Engineer: The target is the RNA polymerase sigma-70 region 4 domain-containing protein from unclassified Sporosarcina.

Target sequence: MMPYKHYNDLQNEIDLLEYMLNQHISERKEWGFTGRLGSTVRMDQAAQRMDEIAVHIERLELELERKEKYRKHIEHKLQEFEAIEYQVAYKRYVEKKRLEDIAKDLGYSVDWIKKVSARVKKALSVH

Starting minibinder: GDDDDDDDDDEILSRAFSQVAREAREAGFSEEEIKLEVEFFMVMYKDNPDLALARLARRRRRR

In silico complex, binder last:
């Protein structure tokens, strides 16, 4: 069950990346001077493992940044439509109401609802 | 001309948005959640109509 299928998938991916990043950060602490692993293994092995962990952390941080930017882009785009535009589009295309009925339902003039509907259709039309 | 094209666009929009709402309702979403699903799809459609429609068609196929 996935409300906002594509947005929810993106949020789940971000959550997973954050979990993985936290795991690698915790491992890095274990290999550091004050960590459990750094004090118990040979120095050359510790240095190699720290290098590997650093690569993984950097990769995860870059991917997380990209997905967070995309999430913010989607959230910003959701705000580009005014609430009235969403209401009109839903009533027109999902409830299949006539513009006159939509105007009555929302308490606006028919002329105003016609203008809102035209803006919505123009924004949604392929060019 | 333009009126004929507008009728086709209205039919495409109505089918796509109604399908999103129907699938959400079948999944047990509340009316508020259904409206949010449609709003999210509208944003995707505005950004890339062909991709949004293709993803919607693929979801129907995976029944």
């Amino acid at each position: 069950m996935m409300p906002y299928k594509h947005y929810n998938d993106l949020q789940n991916e971000i959550d997973l990346l954050e979990y993985m990043l936290n795991q690698h950060i915790s491992e890095r602490k274990e290999w550091g001077f004050t960590g459990r692993l750094g004090s118990t293994v040979r120095m050359d092995q510790a240095a190699q493992r720290m290098d590997e962990i650093a690569v993984h952390i950097e990769r995860l941080e870059l991917e997380l940044e990209r997905k967070e930017k995309y999430r913010k882009h989607i959230e910003h785009k959701l705000q580009e439509f005014e609430a009235i535009e969403y209401q009109v589009a839903y009533k027109r295309y999902v409830e299949k109401k006539r513009l006159e009925d939509i105007a009555k339902d929302l308490g606006y003039s028919v002329d105003w609802i016609k203008k809102v509907s035209a803006r919505v259709k123009k924004a949604l039309s392929v060019h | 001309g333009d009126d004929d094209d507008d009728d086709d666009d209205d039919e495409i929009l109505s089918r796509a948005f109604s399908q999103v709402a129907r699938e959400a309702r079948e999944a047990g979403f509340s009316e508020e959640e259904i409206k949010l699903e449609v709003e999210f799809f509208m944003v995707m459609y505005k950004d890339n109509p062909d991709l949004a429609l293709a993803r919607l068609a693929r979801r129907r196929r995976r029944r």

Analyst: All structures and binding effects discussed here are computed predictions, not measurements.

Engineer: The first mutant makes the binder edits D10A, I34F and E39D. D10 forms salt bridges with target R92 and K121 and a hydrogen bond with Y93, while I34 grazes target Y90 and E39 rests against target Y86. Could this cost the binder some grip?

Analyst: Yes, the predicted grip loosens, and the starting design remains the current lead. The mutant has no reliable placement on the target. Removing D10's polar contacts may contribute, but the edits cannot be separated.

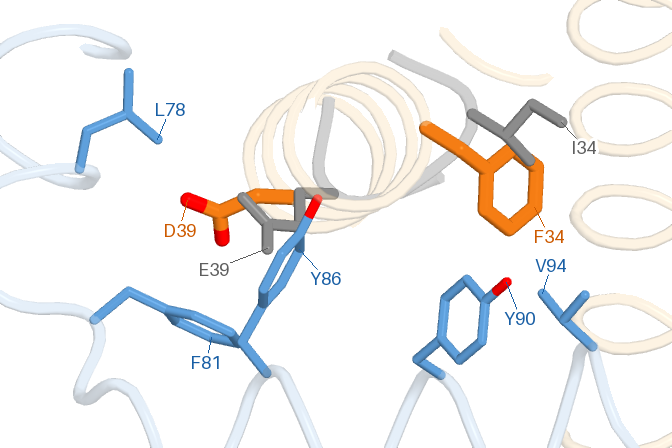
Binder edits E39D and I34F near target Y86 and Y90, with old side chains gray, new ones orange and target residues blue. In every panel, a dashed line is a polar contact in that particular model; a bond that most other predictions lack is treated as absent in the text.

Engineer: Binder F17 lies against target Y93 and L124, S18 hydrogen-bonds to that tyrosine's backbone, and L36 touches target Y4. Evaluate F17Y, S18A and L36V together: better, worse or equivalent?

Analyst: A worse binder, by prediction, with an uncertain position. Alanine cannot make serine's side-chain hydrogen bond, and tyrosine brings a hydroxyl into a hydrophobic contact, though neither is established as the cause.

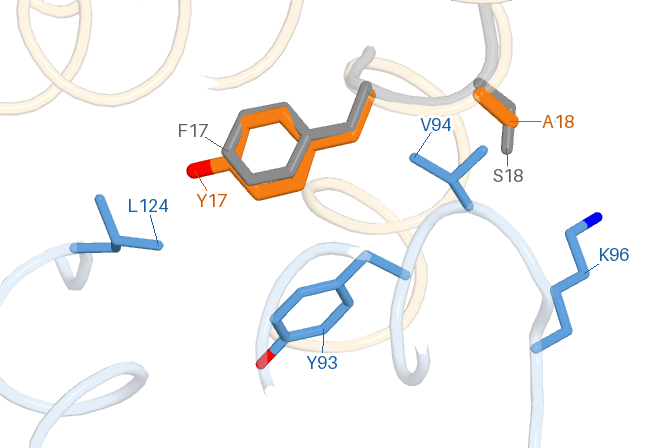
F17Y and S18A, overlaid on the earlier pose, beside target Y93 and L124.

Engineer: Does combining F17W, K35M and R55H reduce the hold? Binder F17 meets target Y93 and L124, K35 meets target Y90, and R55 has no consistent partner.

Analyst: Yes, the modelled hold is reduced, and no dependable arrangement emerges. Tryptophan may be too bulky for phenylalanine's place, but the other edits could also matter.

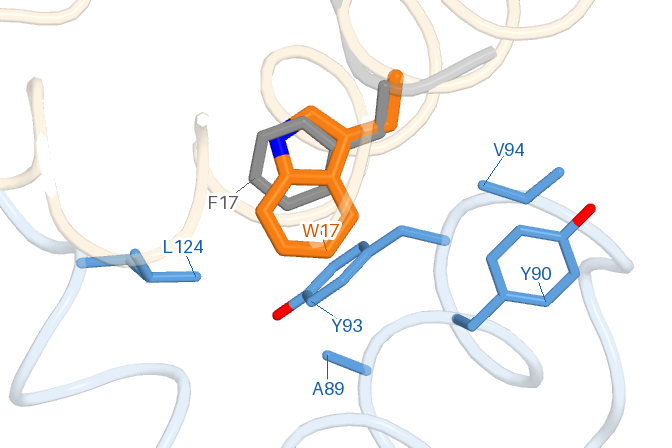
F17W, overlaid on the earlier pose, near target Y90, Y93 and L124.

Engineer: In the binder's second helix, E37 touches target Y4 and hydrogen-bonds to its backbone. Say whether E37Y raises binding.

Analyst: It doesn't; it lowers predicted binding and leaves the docking unresolved. A carboxylate is well suited to accepting hydrogen bonds from exposed backbone amides, and a bulky tyrosine probably cannot reproduce that geometry.

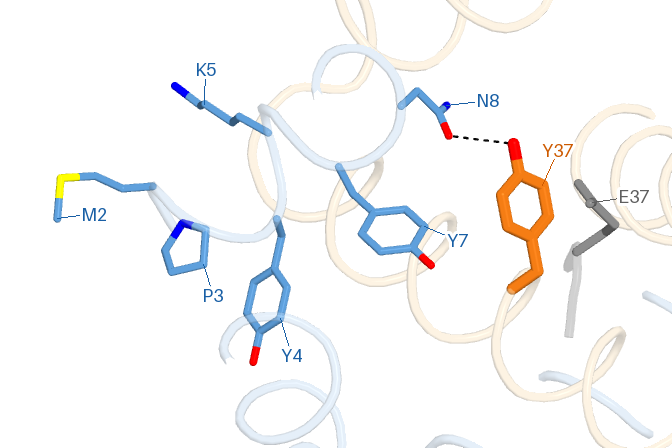
E37Y beside target P3, Y4 and K5.

Engineer: Further along that helix, V43 sits against target K77 and L78. Is V43Y harmful or helpful to the complex?

Analyst: Harmful, in the prediction. The binder cannot be placed with confidence. This position faces a target helix, and there is probably too little room for an aromatic ring.

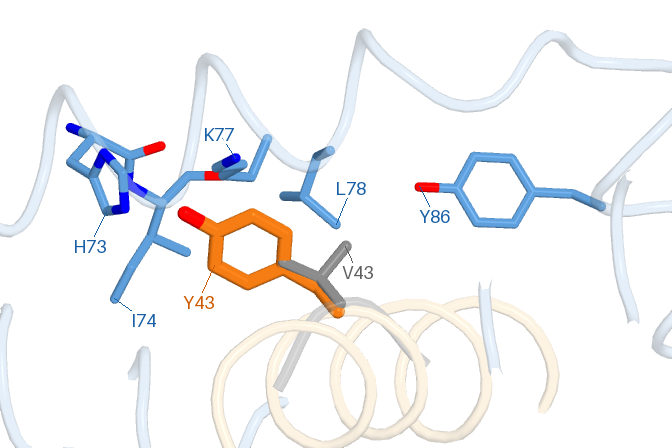
V43Y, overlaid on the earlier pose, near target I74, K77 and L78.

Engineer: V43A changes the same valine facing target K77 and L78. Could it cost the binder some grip?

Analyst: No, the predicted grip tightens greatly, and this becomes the current lead. Alanine keeps both contacts. Binder F29 and E37 now reach target K5, and binder M44 reaches target I74, although binder M42 leaves target F81. The smaller side chain probably lets the helices settle together, improving contacts well beyond the edit.

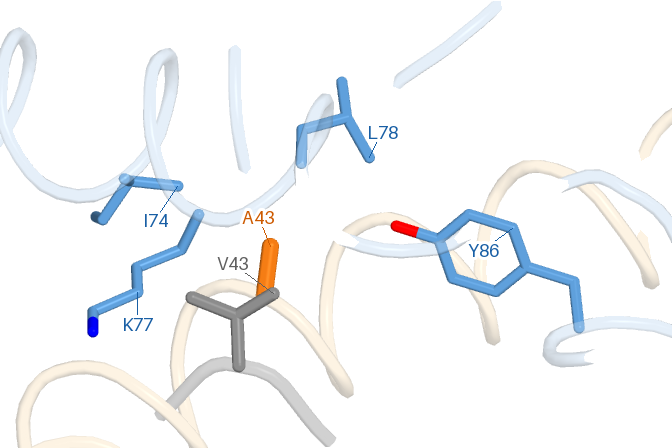
V43A facing target K77 and L78.

Engineer: Evaluate F17I, E33M, E37S and D47T: better, worse or equivalent? Binder F17 touches target Y93 and L124, and E33 has no regular partner. E37 now hydrogen-bonds to target K5's backbone, and D47 to target H73.

Analyst: A far worse binder is predicted, with no trustworthy placement. Serine may be too short to reach the backbone, and isoleucine lacks the aromatic face, but the blame cannot be divided.

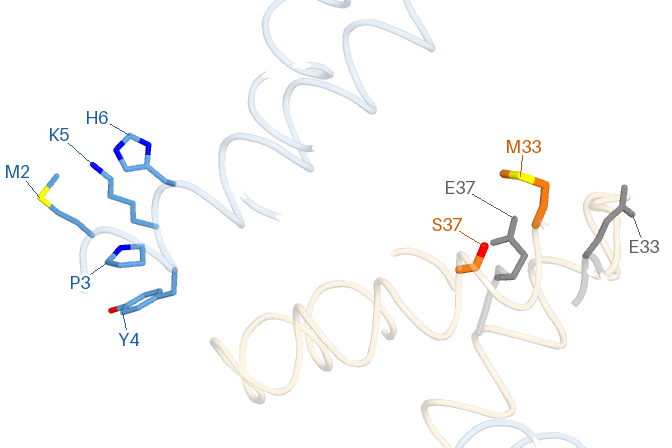
E37S and E33M near target Y4, K5 and H6.

Engineer: Next come D4E, Y45L, K46V and R55W. Binder D4 has no lasting contact, and Y45 touches target L124. K46 hydrogen-bonds to target K77's backbone and lies along F81, A123 and L124. Binder R55 pairs with target E13 and touches Y70. Is the hold reduced?

Analyst: Yes, the computed hold weakens, and the binder shifts. L45 keeps target L124, V46 meets target E80, F81 and L124, and W55 moves to target P3. Losing R55's salt bridge and the hydrogen bonds from binder K46 and S18 may outweigh the new contacts.

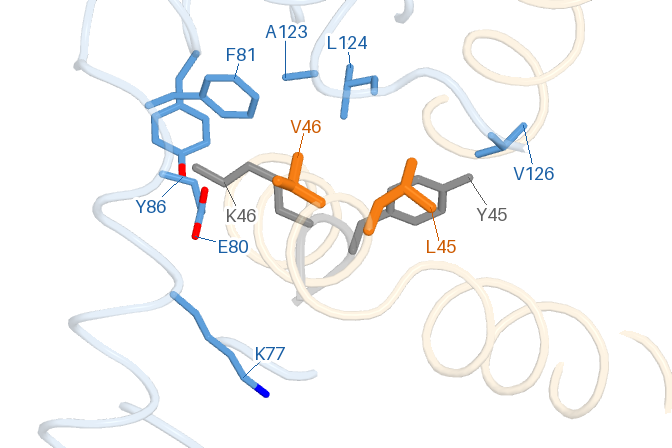
K46V and Y45L near target E80, F81 and L124.

Engineer: Say whether D4E, R25W and E37F raise binding. Binder D4 lacks a stable partner, R25 brushes target Y90, and E37 lies against target Y4 and K5, bonding to the latter's backbone.

Analyst: They don't; predicted binding falls steeply, and the docking is uncertain. Phenylalanine cannot make glutamate's hydrogen bond. That fits the E37Y result, though R25W may contribute too.

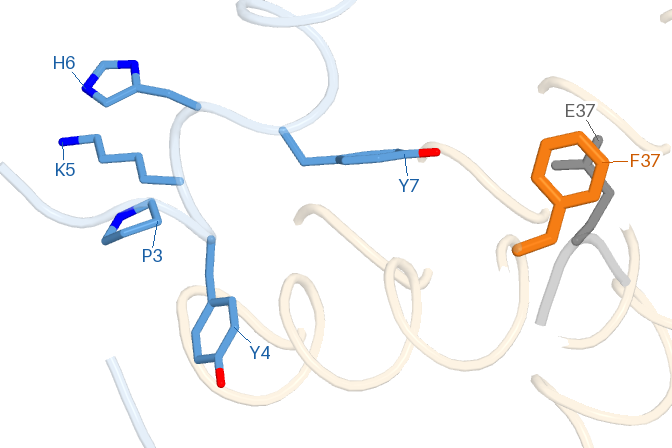
E37F beside target Y4, K5 and H6.

Engineer: Are F40L, A43L, L51Y and R59K together harmful or helpful? Binder F40 nestles among target Y4, H6, Y7 and I74, and A43 faces target K77 and L78. L51 touches target Y70, while R59 bonds to target H6 and D9.

Analyst: Very harmful, as modelled, with no convincing bound arrangement. Leucine restores bulk at position 43, where alanine outdoes both valine and tyrosine. Crowding is therefore plausible, as is a cost from losing F40's ring.

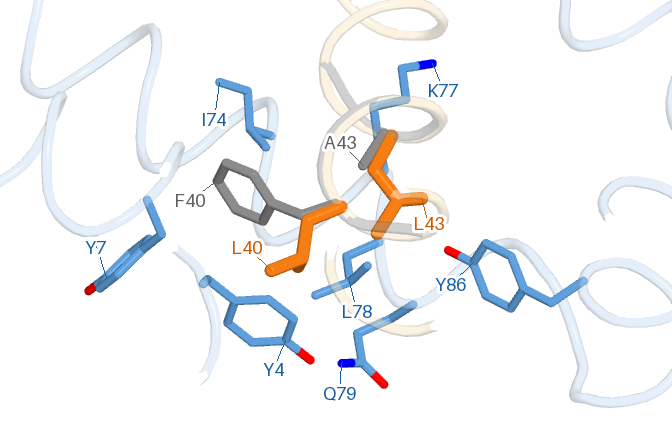
F40L and A43L, overlaid on the earlier pose, near target Y7, I74, K77 and L78.

Engineer: In the binder's first helix, S18 hydrogen-bonds to target Y93's backbone. Does S18G reduce the hold?

Analyst: No, the predicted hold is about the same, and the current lead keeps serine. Glycine only skims target V94. Binder S14 loses its packing against target Y93, while binder L36 gains target M1. The S18 hydrogen bond appears dispensable here.

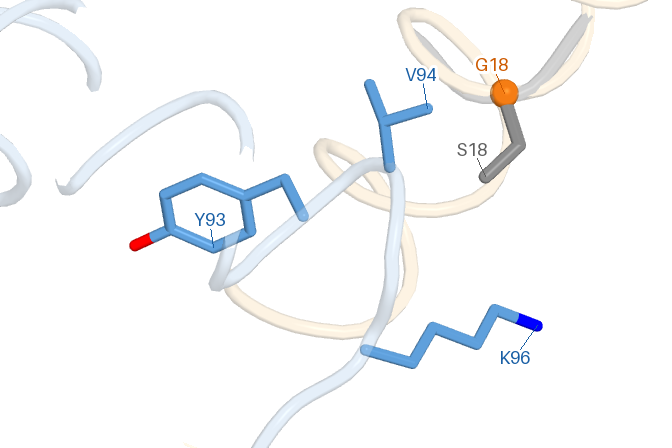
S18G near target Y93, V94 and K96.

Engineer: Binder D47, at the end of the second helix, touches and hydrogen-bonds to target H73. Say whether D47Y raises binding.

Analyst: It doesn't; computed binding drops sharply. Tyrosine still touches H73 but without the hydrogen bond. Binder K46 loses target L124 and its bond to K77's backbone, and binder F29 loses target K5. The large ring may push this end of the helix out of position.

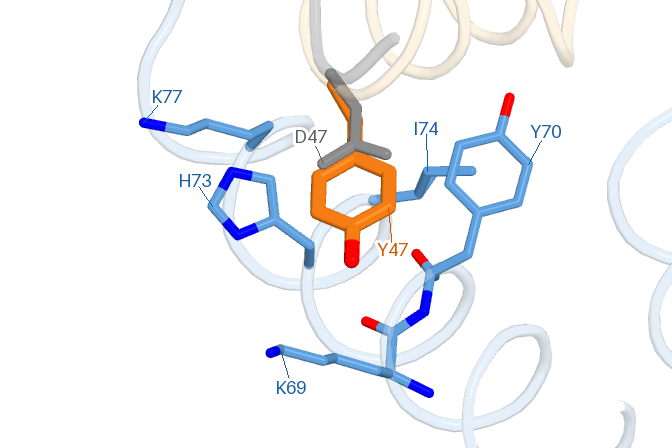
D47Y beside target Y70, H73 and K77.

Engineer: Consider D10Q, E39S and M44I. Binder D10 bridges target R92 and K121 and bonds to Y93. E39 touches target Y86, and M44 touches target H6 and I74. Harmful or helpful?

Analyst: Strongly harmful, by prediction. Q10 hydrogen-bonds to target R92 and touches Y93 but loses K121, as does binder D6. S39 keeps target Y86, while I44 trades its partners for target P3. Losing the charge at 10 or methionine's flexible reach at 44 could each be responsible.

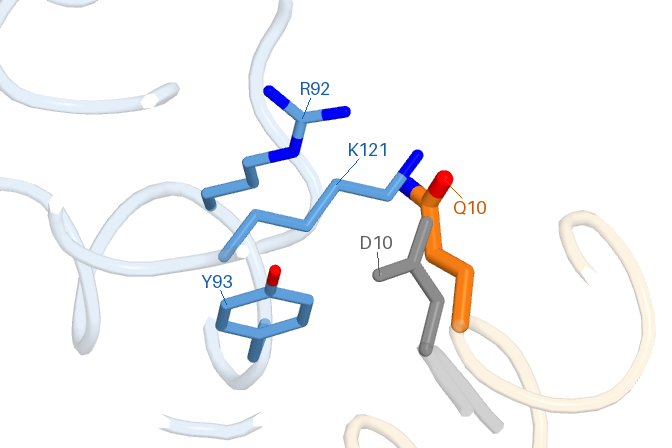
D10Q among target R92, Y93 and K121.

Engineer: Could D10E, E37R and D47Q cost some grip? Binder D10 has those same salt bridges, E37 bonds to target K5's backbone, and D47 bonds to target H73.

Analyst: Yes, the predicted grip loosens greatly, leaving no credible placement. E37R is a reasonable suspect, since it replaces a hydrogen-bond acceptor with a positive charge beside a target lysine, but this mutant does not isolate it.

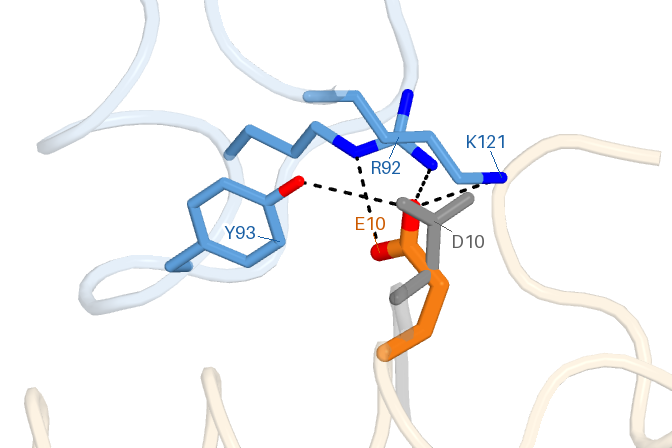
D10E among target R92, Y93 and K121.

Engineer: Evaluate D6F, D10E and K46A: better, worse or equivalent? In the binder's opening loop, D6 bonds through its backbone to target K121. D10 pairs with target R92 and K121, and K46 contacts target K77, F81, A123 and L124.

Analyst: A better binder is predicted, and it becomes the current lead. F6 lies against target R92 and Y93. E10 loses the salt bridges but still bonds to target Y93 and touches K121, and A46 keeps target F81. Binder D3 gains a salt bridge to target K114, and D4 engages target R92 and R98, though binder D47 loses its hydrogen bond. A better anchored loop may explain the gain. D10E is evidently tolerable in this company.

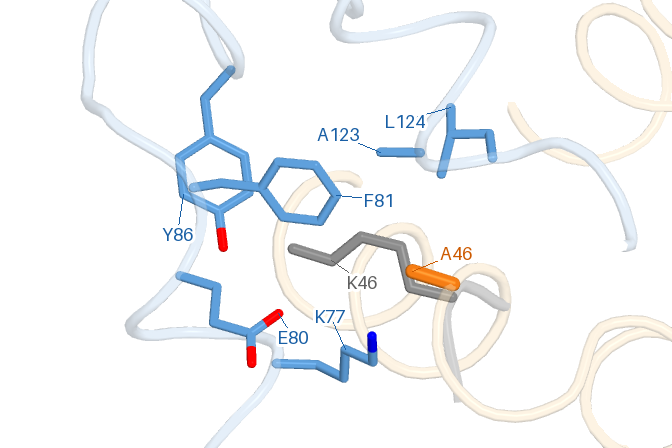
K46A near target K77, F81 and L124.

Engineer: Do K35F, L36E, E39A and D47V reduce the hold? Binder K35 touches target Y90, L36 touches target M2 and Y4, and E39 touches target Y86. D47 now only brushes target Y70, H73, I74 and K77.

Analyst: No, the modelled hold becomes firmer, making this the current lead. F35 spreads across target Y86, Q87 and Y90, and V47 fits against the residues that aspartate only brushed. E36 keeps target Y4, and A39 keeps target Y86. Binder A46 gains target K77, while R55 loses target Y70. Fuller hydrophobic packing at 35 and 47 is a plausible reason, although no edit can take sole credit.

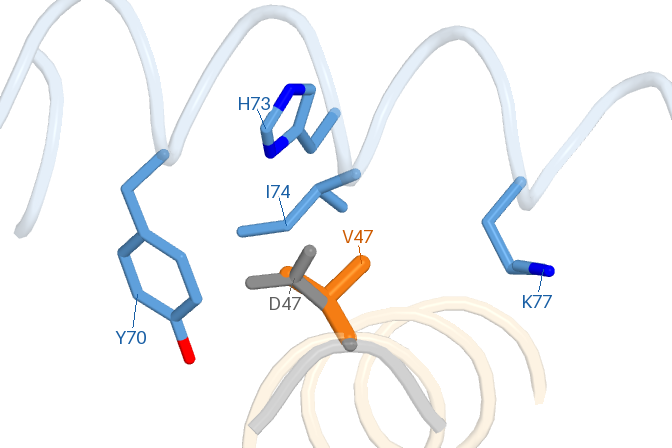
D47V among target Y70, H73, I74 and K77.

Engineer: Say whether M44Q, A46H, N48Y and R59E raise binding. Binder M44 touches target H6 and I74, A46 touches target K77 and F81, and N48 grazes target Y70. R59 lies against target K5 and H6 and pairs with D9.

Analyst: They don't; predicted binding is far lower. H46 adds target A123 and L124, and Y48 settles against target Y70. However, Q44 exchanges its packing for a hydrogen bond to that tyrosine, and E59 pairs with target K5 while sitting near the negative D9. Lost hydrophobic contact and repulsion from D9 may outweigh the additions.

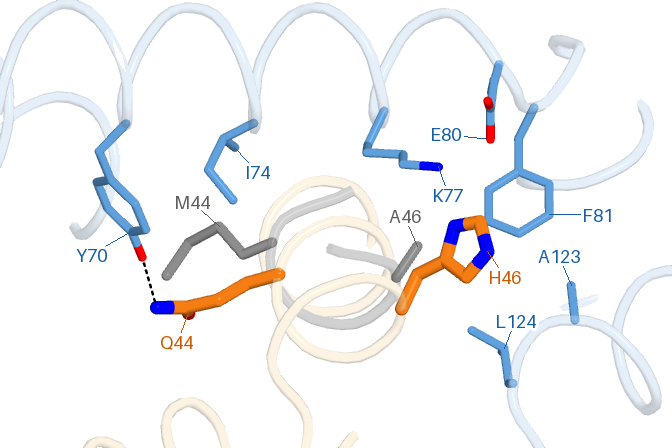
A46H and M44Q near target Y70, I74, F81 and L124.

Engineer: Which design is best overall?

Analyst: The current lead, which carries D6F, D10E, K35F, L36E, E39A, V43A, K46A and D47V. It is predicted to bind far better than the start, with a confidently modelled interface.

Final sequence: GDDDDFDDDEEILSRAFSQVAREAREAGFSEEEIFEEVAFFMAMYAVNPDLALARLARRRRRR

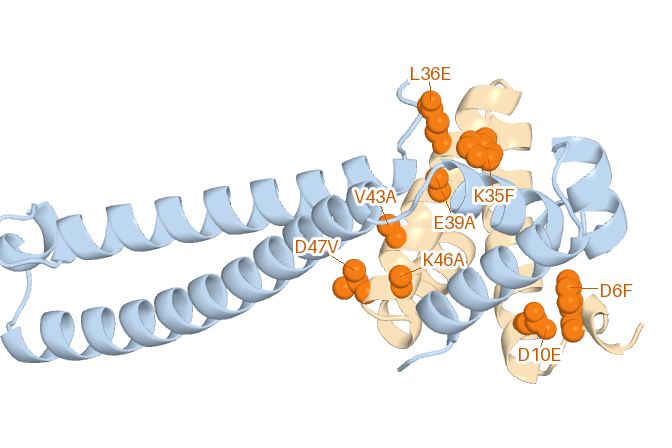
The whole final complex, with the target pale blue, the binder pale orange and side chains that differ from the start as orange spheres.

Engineer: What does this target want from a binder?

Analyst: The predictions favor a closely fitting, largely hydrophobic second helix. The clearest preference is alanine at binder position 43, facing target K77 and L78. Around it, binder F40, M44 and V47 gather at target I74, while binder F35, V38, A39 and M42 cover the surface around target Y86 and Y90. From the first helix, L13 and F17 cover target Y93 and L124.

At the edges, they favor glutamate at binder 37 to accept hydrogen bonds from the backbone of target Y4 to H6. They also support an acid at binder 10 near target Y93 and K121, an acidic opening loop carrying F6, and arginines at binder 55 and 59 opposite target E13 and D9. Those latter preferences rest on combined edits and are less certain.

The predictions argue against bulk at binder 43, tyrosine at 47 and giving up E37. Every mutant that replaces binder F17, M44 or R59 also fares worse, though always alongside other edits, so keeping them is the cautious choice.